A binder at this site on cytidylate kinase from Methanosarcinales faced a mixed chemical problem: covering hydrophobic side chains on a largely helical surface while accommodating the acids and bases around them. The binding effects described here were model predictions, as were the structures, and experiments might show something different.

Target sequence: MIITISGLPGSGTSTVSKILSRRIGVEVVSAGDIFRNMAKEKGLTLEEFGESASDDEGIDRELDRFQKKIASDARSEGKDVILEGRLSAWMVEPDLAIFVTAPQDVRTARVSHREGVLLPEAATEIRERELCEAARYEEYYGIDINDLGVYDLVINSGNWDQHGVAIIVAAAVDAHQTHK

The starting binder, a 64-residue minibinder: MTLEELEKKVLILGARFFEEDGKEYFRMNLKDKSGKSRQVEVPVDKSGETFMSKLKKAYEKFLQ

A model of the two together, with the target as the first chain:
Amino acid sequence: MIITISGLPGSGTSTVSKILSRRIGVEVVSAGDIFRNMAKEKGLTLEEFGESASDDEGIDRELDRFQKKIASDARSEGKDVILEGRLSAWMVEPDLAIFVTAPQDVRTARVSHREGVLLPEAATEIRERELCEAARYEEYYGIDINDLGVYDLVINSGNWDQHGVAIIVAAAVDAHQTHK
Amino acid sequence: MTLEELEKKVLILGARFFEEDGKEYFRMNLKDKSGKSRQVEVPVDKSGETFMSKLKKAYEKFLQ
């Protein structure tokens, strides 16, 4: 079973993916973690590397190629995998596609707390990241990332903590397997 | 062999980052066509080598 988890910046997709992975015994492969480590290898902050990635389509294509291969290999071997990434639902053909969102003020507060930055800085970071991603993915792939029609479940994480979100997603996974 | 050619010979059945002794690694669970499976680790460092170049070397080493 191929599961994708995508979300808005500050919606908690990385944490939800990790908790879900532990609960259902399925490994998670995160495009965000790979991107972060690419930035670290270049000695850049995430922001600096993200600006570089906006000028270099090749970085995005490498990540998408890697996730496509993992999904294809898991499918060929009858294995389960969780793919976390903003484009994962479009790039792989998941059995279950999940989108995690939250109100902008909630996402801003989460980023501010997690990163130790002031609320205005967190709000700017989130807005700039969202606009940059939307423009980049429309340009590279002709994908409207604001079209939620690709997802089987859209969950507002503003009403739950990350464990609560993971429980709901785990129930969706179980229900999906029961109906197949 | 090219990265594309190597990828056709190797299955990636799991991948995650981990830290050991203050160093970070990318660990993959690889399988070949004969069913041989092994974990292969690629260091996360500032060597100047790209992530994809490190993956290619890991596949080559696995297939030896």

The binder's first two strands and second helix lay against target I34, M38, F66 and I70, with salt bridges to target K40, E41, R65 and E77. Each design was made from, and compared with, the best so far, called the template. All edits were to the binder.

The first design was F26->V + V44->R. Binder F26, in the second strand, had rested on target F66, and loop residue V44 on target N37 and E41. Predicted binding was greatly reduced, and no reliable pose emerged. Loss of an aromatic contact or the arrival of a long, charged side chain could have been responsible.

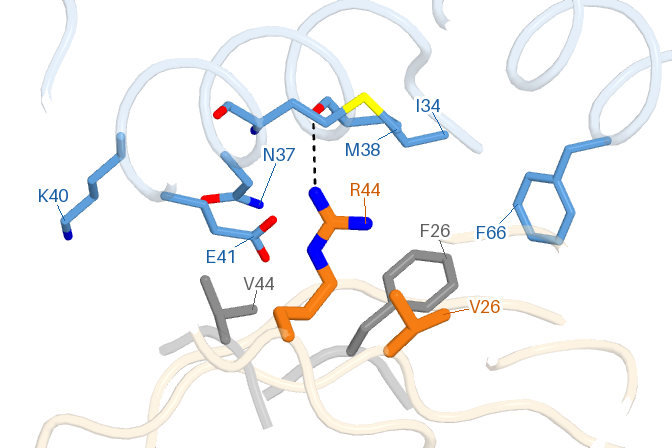
F26->V and V44->R near target I34, N37, M38, K40, E41 and F66, with old side chains gray, new ones orange and target residues blue. These views use one predicted model apiece and draw its polar contacts as dashes; the discussion ignores those that don't recur across predictions.

In E4->W + A15->Y, the first-helix glutamate had only grazed target R65, while the first-strand alanine had made a backbone hydrogen bond to target E27. The design scored far below the template and could not be placed with confidence. Either large ring might have crowded its surroundings.

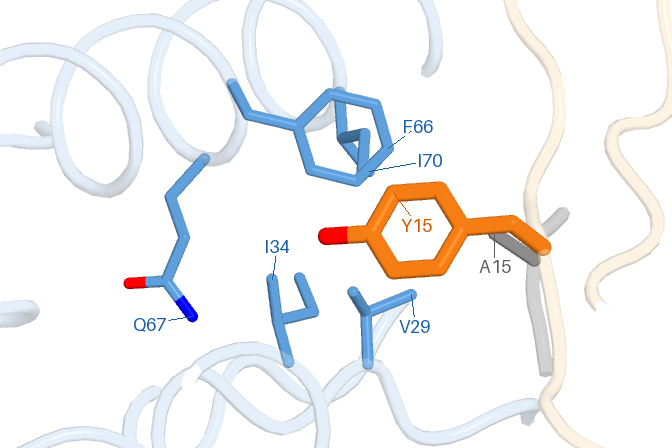
A15->Y laid onto the template's pose, near target V29, I34, F66 and I70.

E4->Q + F17->S changed the same glutamate beside target R65, along with a first-strand phenylalanine that had covered target D33, I34 and N37. The predicted loss was large, leaving the binding mode uncertain. Serine would cover little of that surface, although removal of the glutamate's charge could also have mattered.

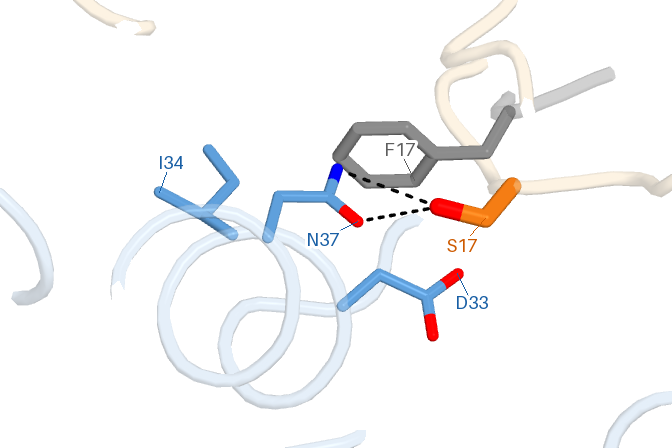
F17->S beside target D33, I34 and N37.

Next came V44->L + M52->F. Binder V44 had lain against target N37 and E41, and M52, in the second helix, against target E62. Predicted binding was improved, and this design became the template. Binder F52 reached target I34, M38, E62, L63 and F66, while L44 packed against target N37 and formed a backbone hydrogen bond to it. Elsewhere, binder R16 and F26 picked up target E27 and V29, respectively, and binder I12, L13 and F17 lost packing on target F66, D73 and N37. A ring filling the hydrophobic patch was a plausible explanation, but neither edit was tested alone.

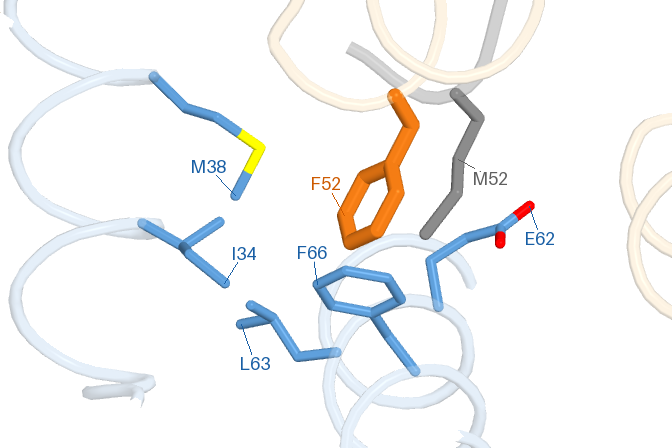
M52->F among target I34, M38, E62, L63 and F66.

I12->F + E24->D altered both strands. Binder I12 had packed on target K69 and hydrogen-bonded through its backbone to target D73, and binder E24 had paired with target K40. Predicted binding was much weaker. Yet both polar interactions survived, F12 packed against target V29, F66, I70 and D73, and binder L13 gained a backbone hydrogen bond to target K79. The contacts did not explain the loss.

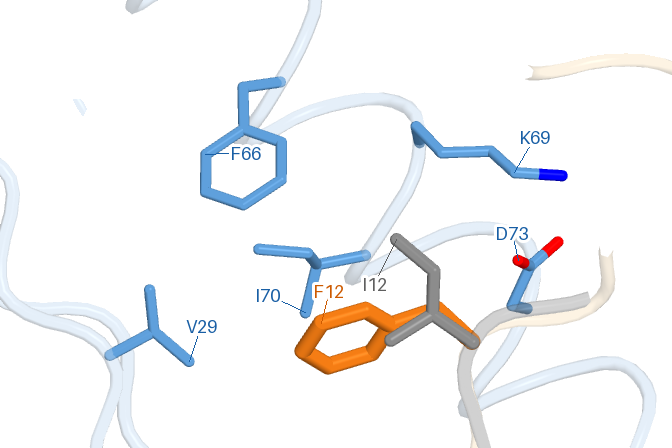
I12->F with target V29, F66, K69, I70 and D73.

F52->T + L55->Y fell in the second helix, where F52 had spanned target I34, M38, E62, L63 and F66, and L55 had leaned on F66. This design scored well below the template. Binder T52 hydrogen-bonded to target E62 but touched none of the hydrophobic residues, while Y55 stayed on target F66 and several other contacts shifted. A hydrogen bond was probably poor compensation for an uncovered nonpolar patch, though the tyrosine may have contributed.

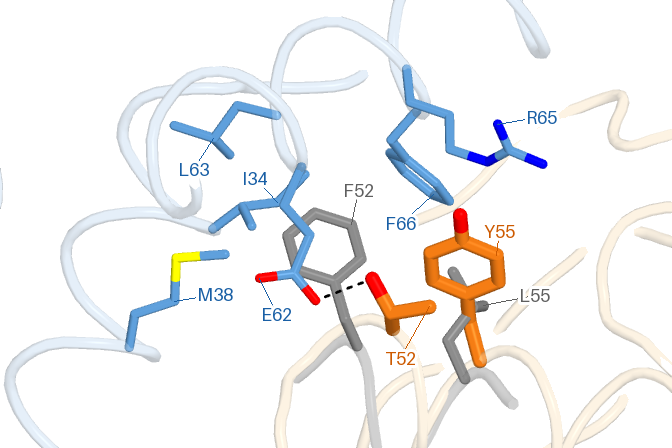
F52->T and L55->Y facing target I34, M38, E62, L63 and F66.

The single edit F51->L replaced a second-helix ring that had bridged target I34 and F66. It brought a large predicted loss. Leucine kept only I34, while binder F26 lost target V29 and binder L44 lost its hydrogen bond to target N37. Hydrophobicity alone was evidently insufficient, and the ring's reach to F66 may have steadied the wider interface.

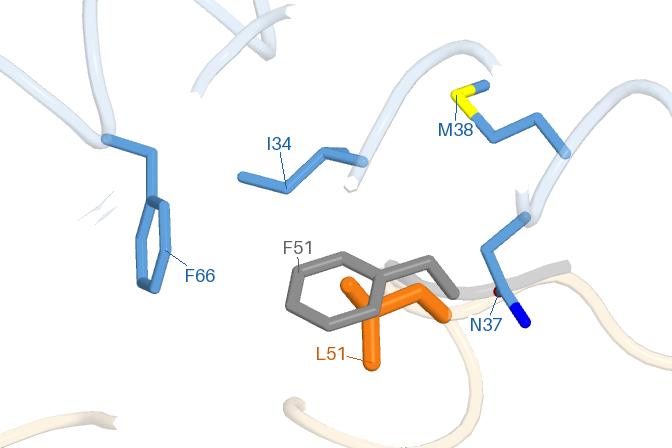
F51->L near target I34, N37, M38 and F66.

L11->A + F17->L shrank two first-strand side chains, which had packed on target D73 and on target D33 and I34, respectively. Predicted binding was reduced. Binder A11 merely brushed target K69, D73 and E77, L17 kept D33 but not I34, and binder R16 came away from target E27. Thinner packing at either edited position could have accounted for this.

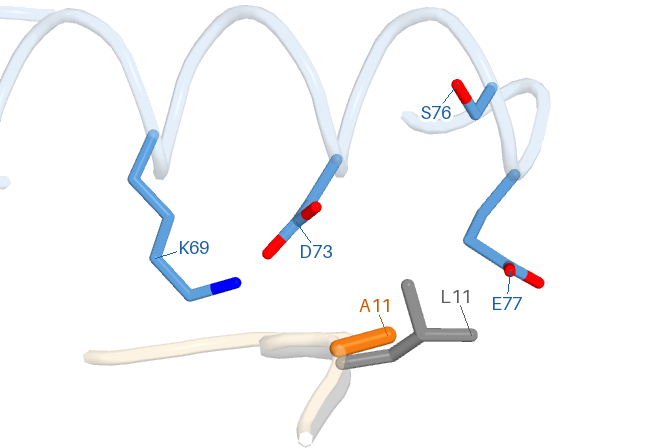
L11->A beside target K69, D73, S76 and E77.

With I12->N + K54->M, the edits reached the isoleucine that had contacted target K69 and D73 and a second-helix lysine that had formed a salt bridge with target E41. The result scored far below the template, with no dependable pose. Methionine could not preserve the ion pair, and asparagine put a polar amide near hydrophobic target residues, so either might have been costly.

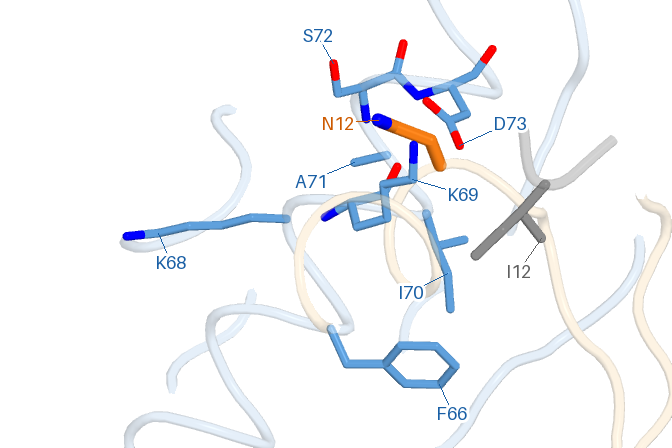
I12->N laid onto the template's pose, near target F66, K69, I70 and D73.

L13->K changed a first-strand leucine that had rested against target E77 and K79. Predicted binding fell sharply. The lysine scarcely reached E77 and made no salt bridge. Leucine had probably been packing on the hydrocarbon portions of these charged side chains, and a positive charge may also have been repelled by K79.

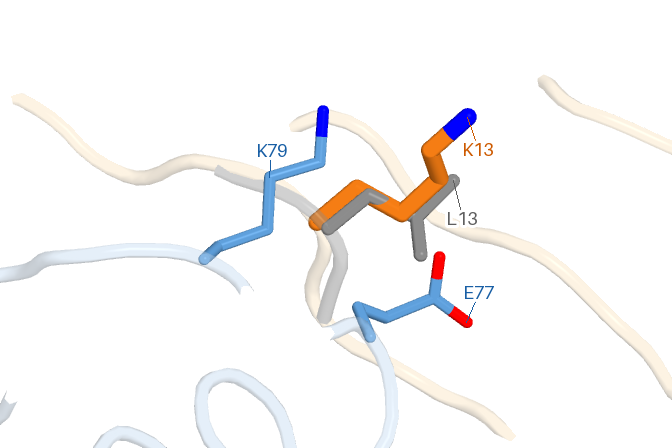
L13->K next to target E77 and K79.

V10->R + D45->E involved two loops. Binder V10 had made a backbone hydrogen bond to target K69, and binder D45 had been in marginal contact with target E41. A large predicted loss followed, and the complex could not be modelled confidently. Arginine beside K69 and a longer acid beside E41 both risked like-charge repulsion, but their effects could not be separated.

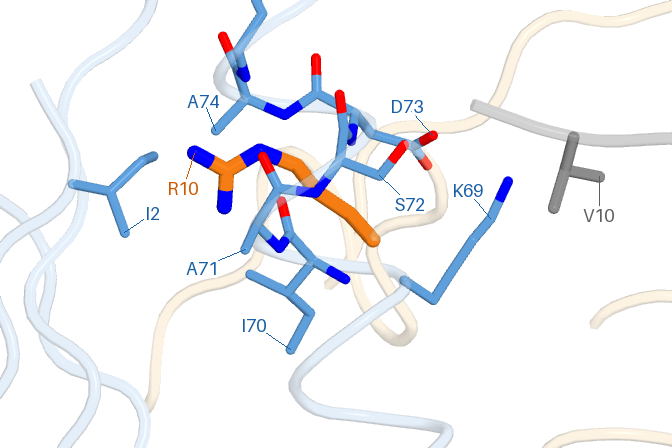
V10->R laid onto the template's pose, near target K69, S72, D73 and R75.

L11->T replaced the first-strand leucine that had packed on target D73. Predicted binding was stronger, and the edit was carried into a new template. Binder T11 packed against both target D73 and E77, without a new hydrogen bond. Threonine favors strands, and its hydroxyl may have suited this acidic edge better than leucine, while its branched side chain kept packing that alanine had lacked.

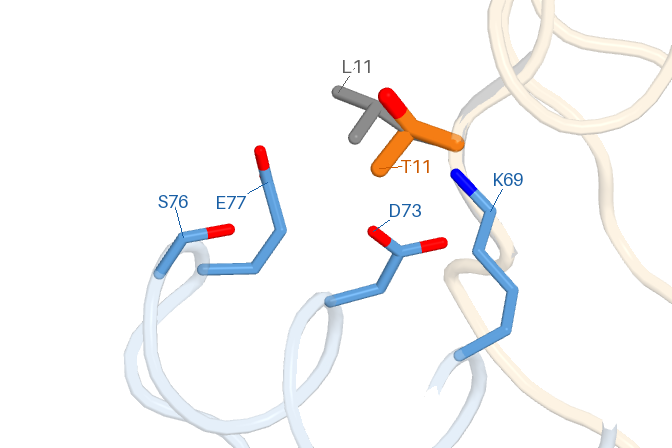
L11->T beside target K69, D73, S76 and E77.

In R16->K + D45->S, the first-strand arginine had lain against target E27, and the loop aspartate had just skimmed target E41. Predicted binding was essentially unchanged, so the template stayed. Both replacements made the same contacts as before, suggesting that lysine could stand in for arginine and that the aspartate contributed little.

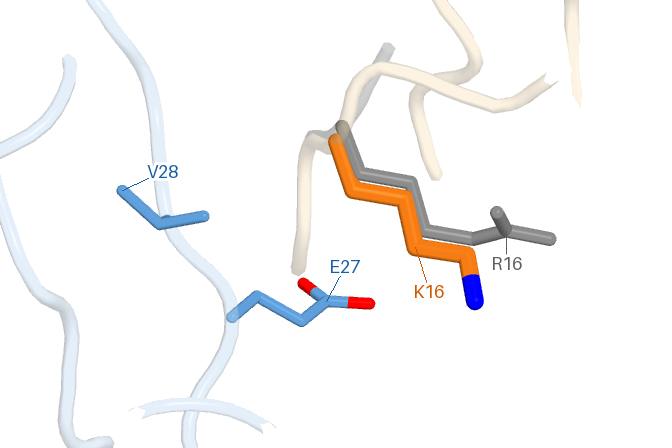
R16->K near target E27 and V28.

R16->K + K31->R paired the same edit beside target E27 with a change to the second-strand lysine that had formed a salt bridge with target E77. The design scored about level with the template and was not kept. Binder K16 still packed on E27, and R31 retained the salt bridge, so either basic side chain appeared adequate.

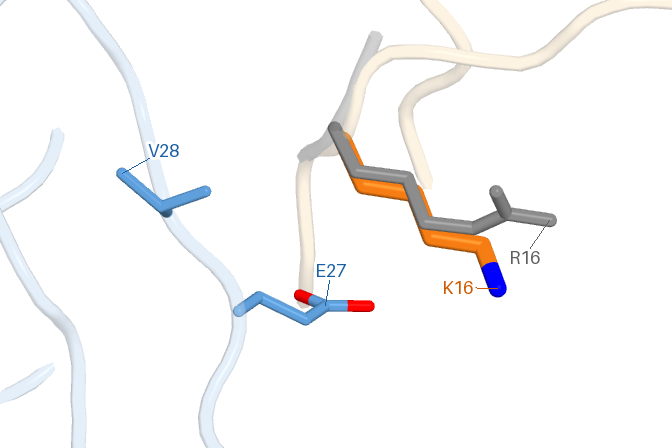
R16->K, from the design with K31->R, near target E27 and V28.

M28->Q changed a second-strand methionine that had touched target F66 only lightly. Predicted binding was far weaker, and no convincing pose was found. So slight a contact did not explain the result, although methionine may have supported the binder's own hydrophobic core.

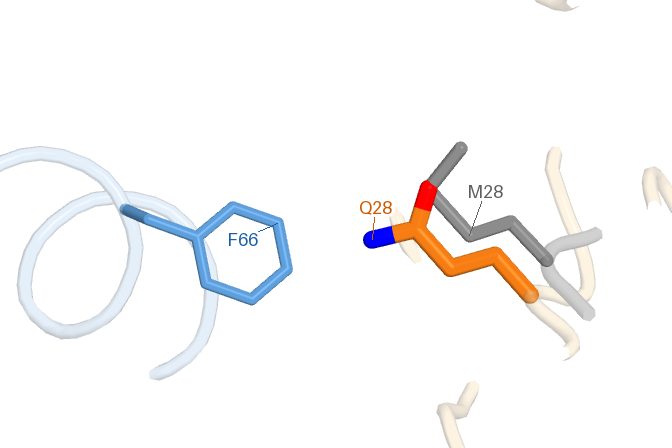
M28->Q beside target F66.

The best design overall carried L11->T + V44->L + M52->F. It scored far above the starting binder and had a confidently predicted interface.

Its sequence: MTLEELEKKVTILGARFFEEDGKEYFRMNLKDKSGKSRQVEVPLDKSGETFFSKLKKAYEKFLQ

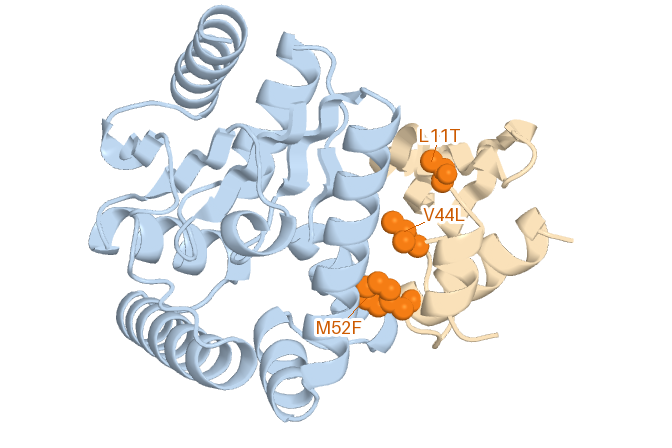
The final complex, with the target pale blue, the binder pale orange and side chains that differed from the start as orange spheres.

The predictions favored hydrophobic, largely aromatic cover for target I34, M38, L63 and F66, supplied by binder F17, F26, F51 and F52 alongside I12 and L55. The evidence was clearest for F51, since the others changed only in pairs. Single edits also supported threonine at binder position 11 beside target D73 and E77, leucine at 13 against E77 and K79, and methionine at 28.

Around that center, the best model had backbone hydrogen bonds from binder positions 7, 10, 12, 15 and 44, with leucine at 44 packed on target N37. Binder acids at 7 and 24 met target R65 and K40, and bases at 31 and 54 met target E77 and E41. Lysine or arginine served at 16 and 31. The predictions argued against shrinking the aromatic side chains, making buried-looking positions polar, or adding bulk and charge merely because a target residue lay nearby.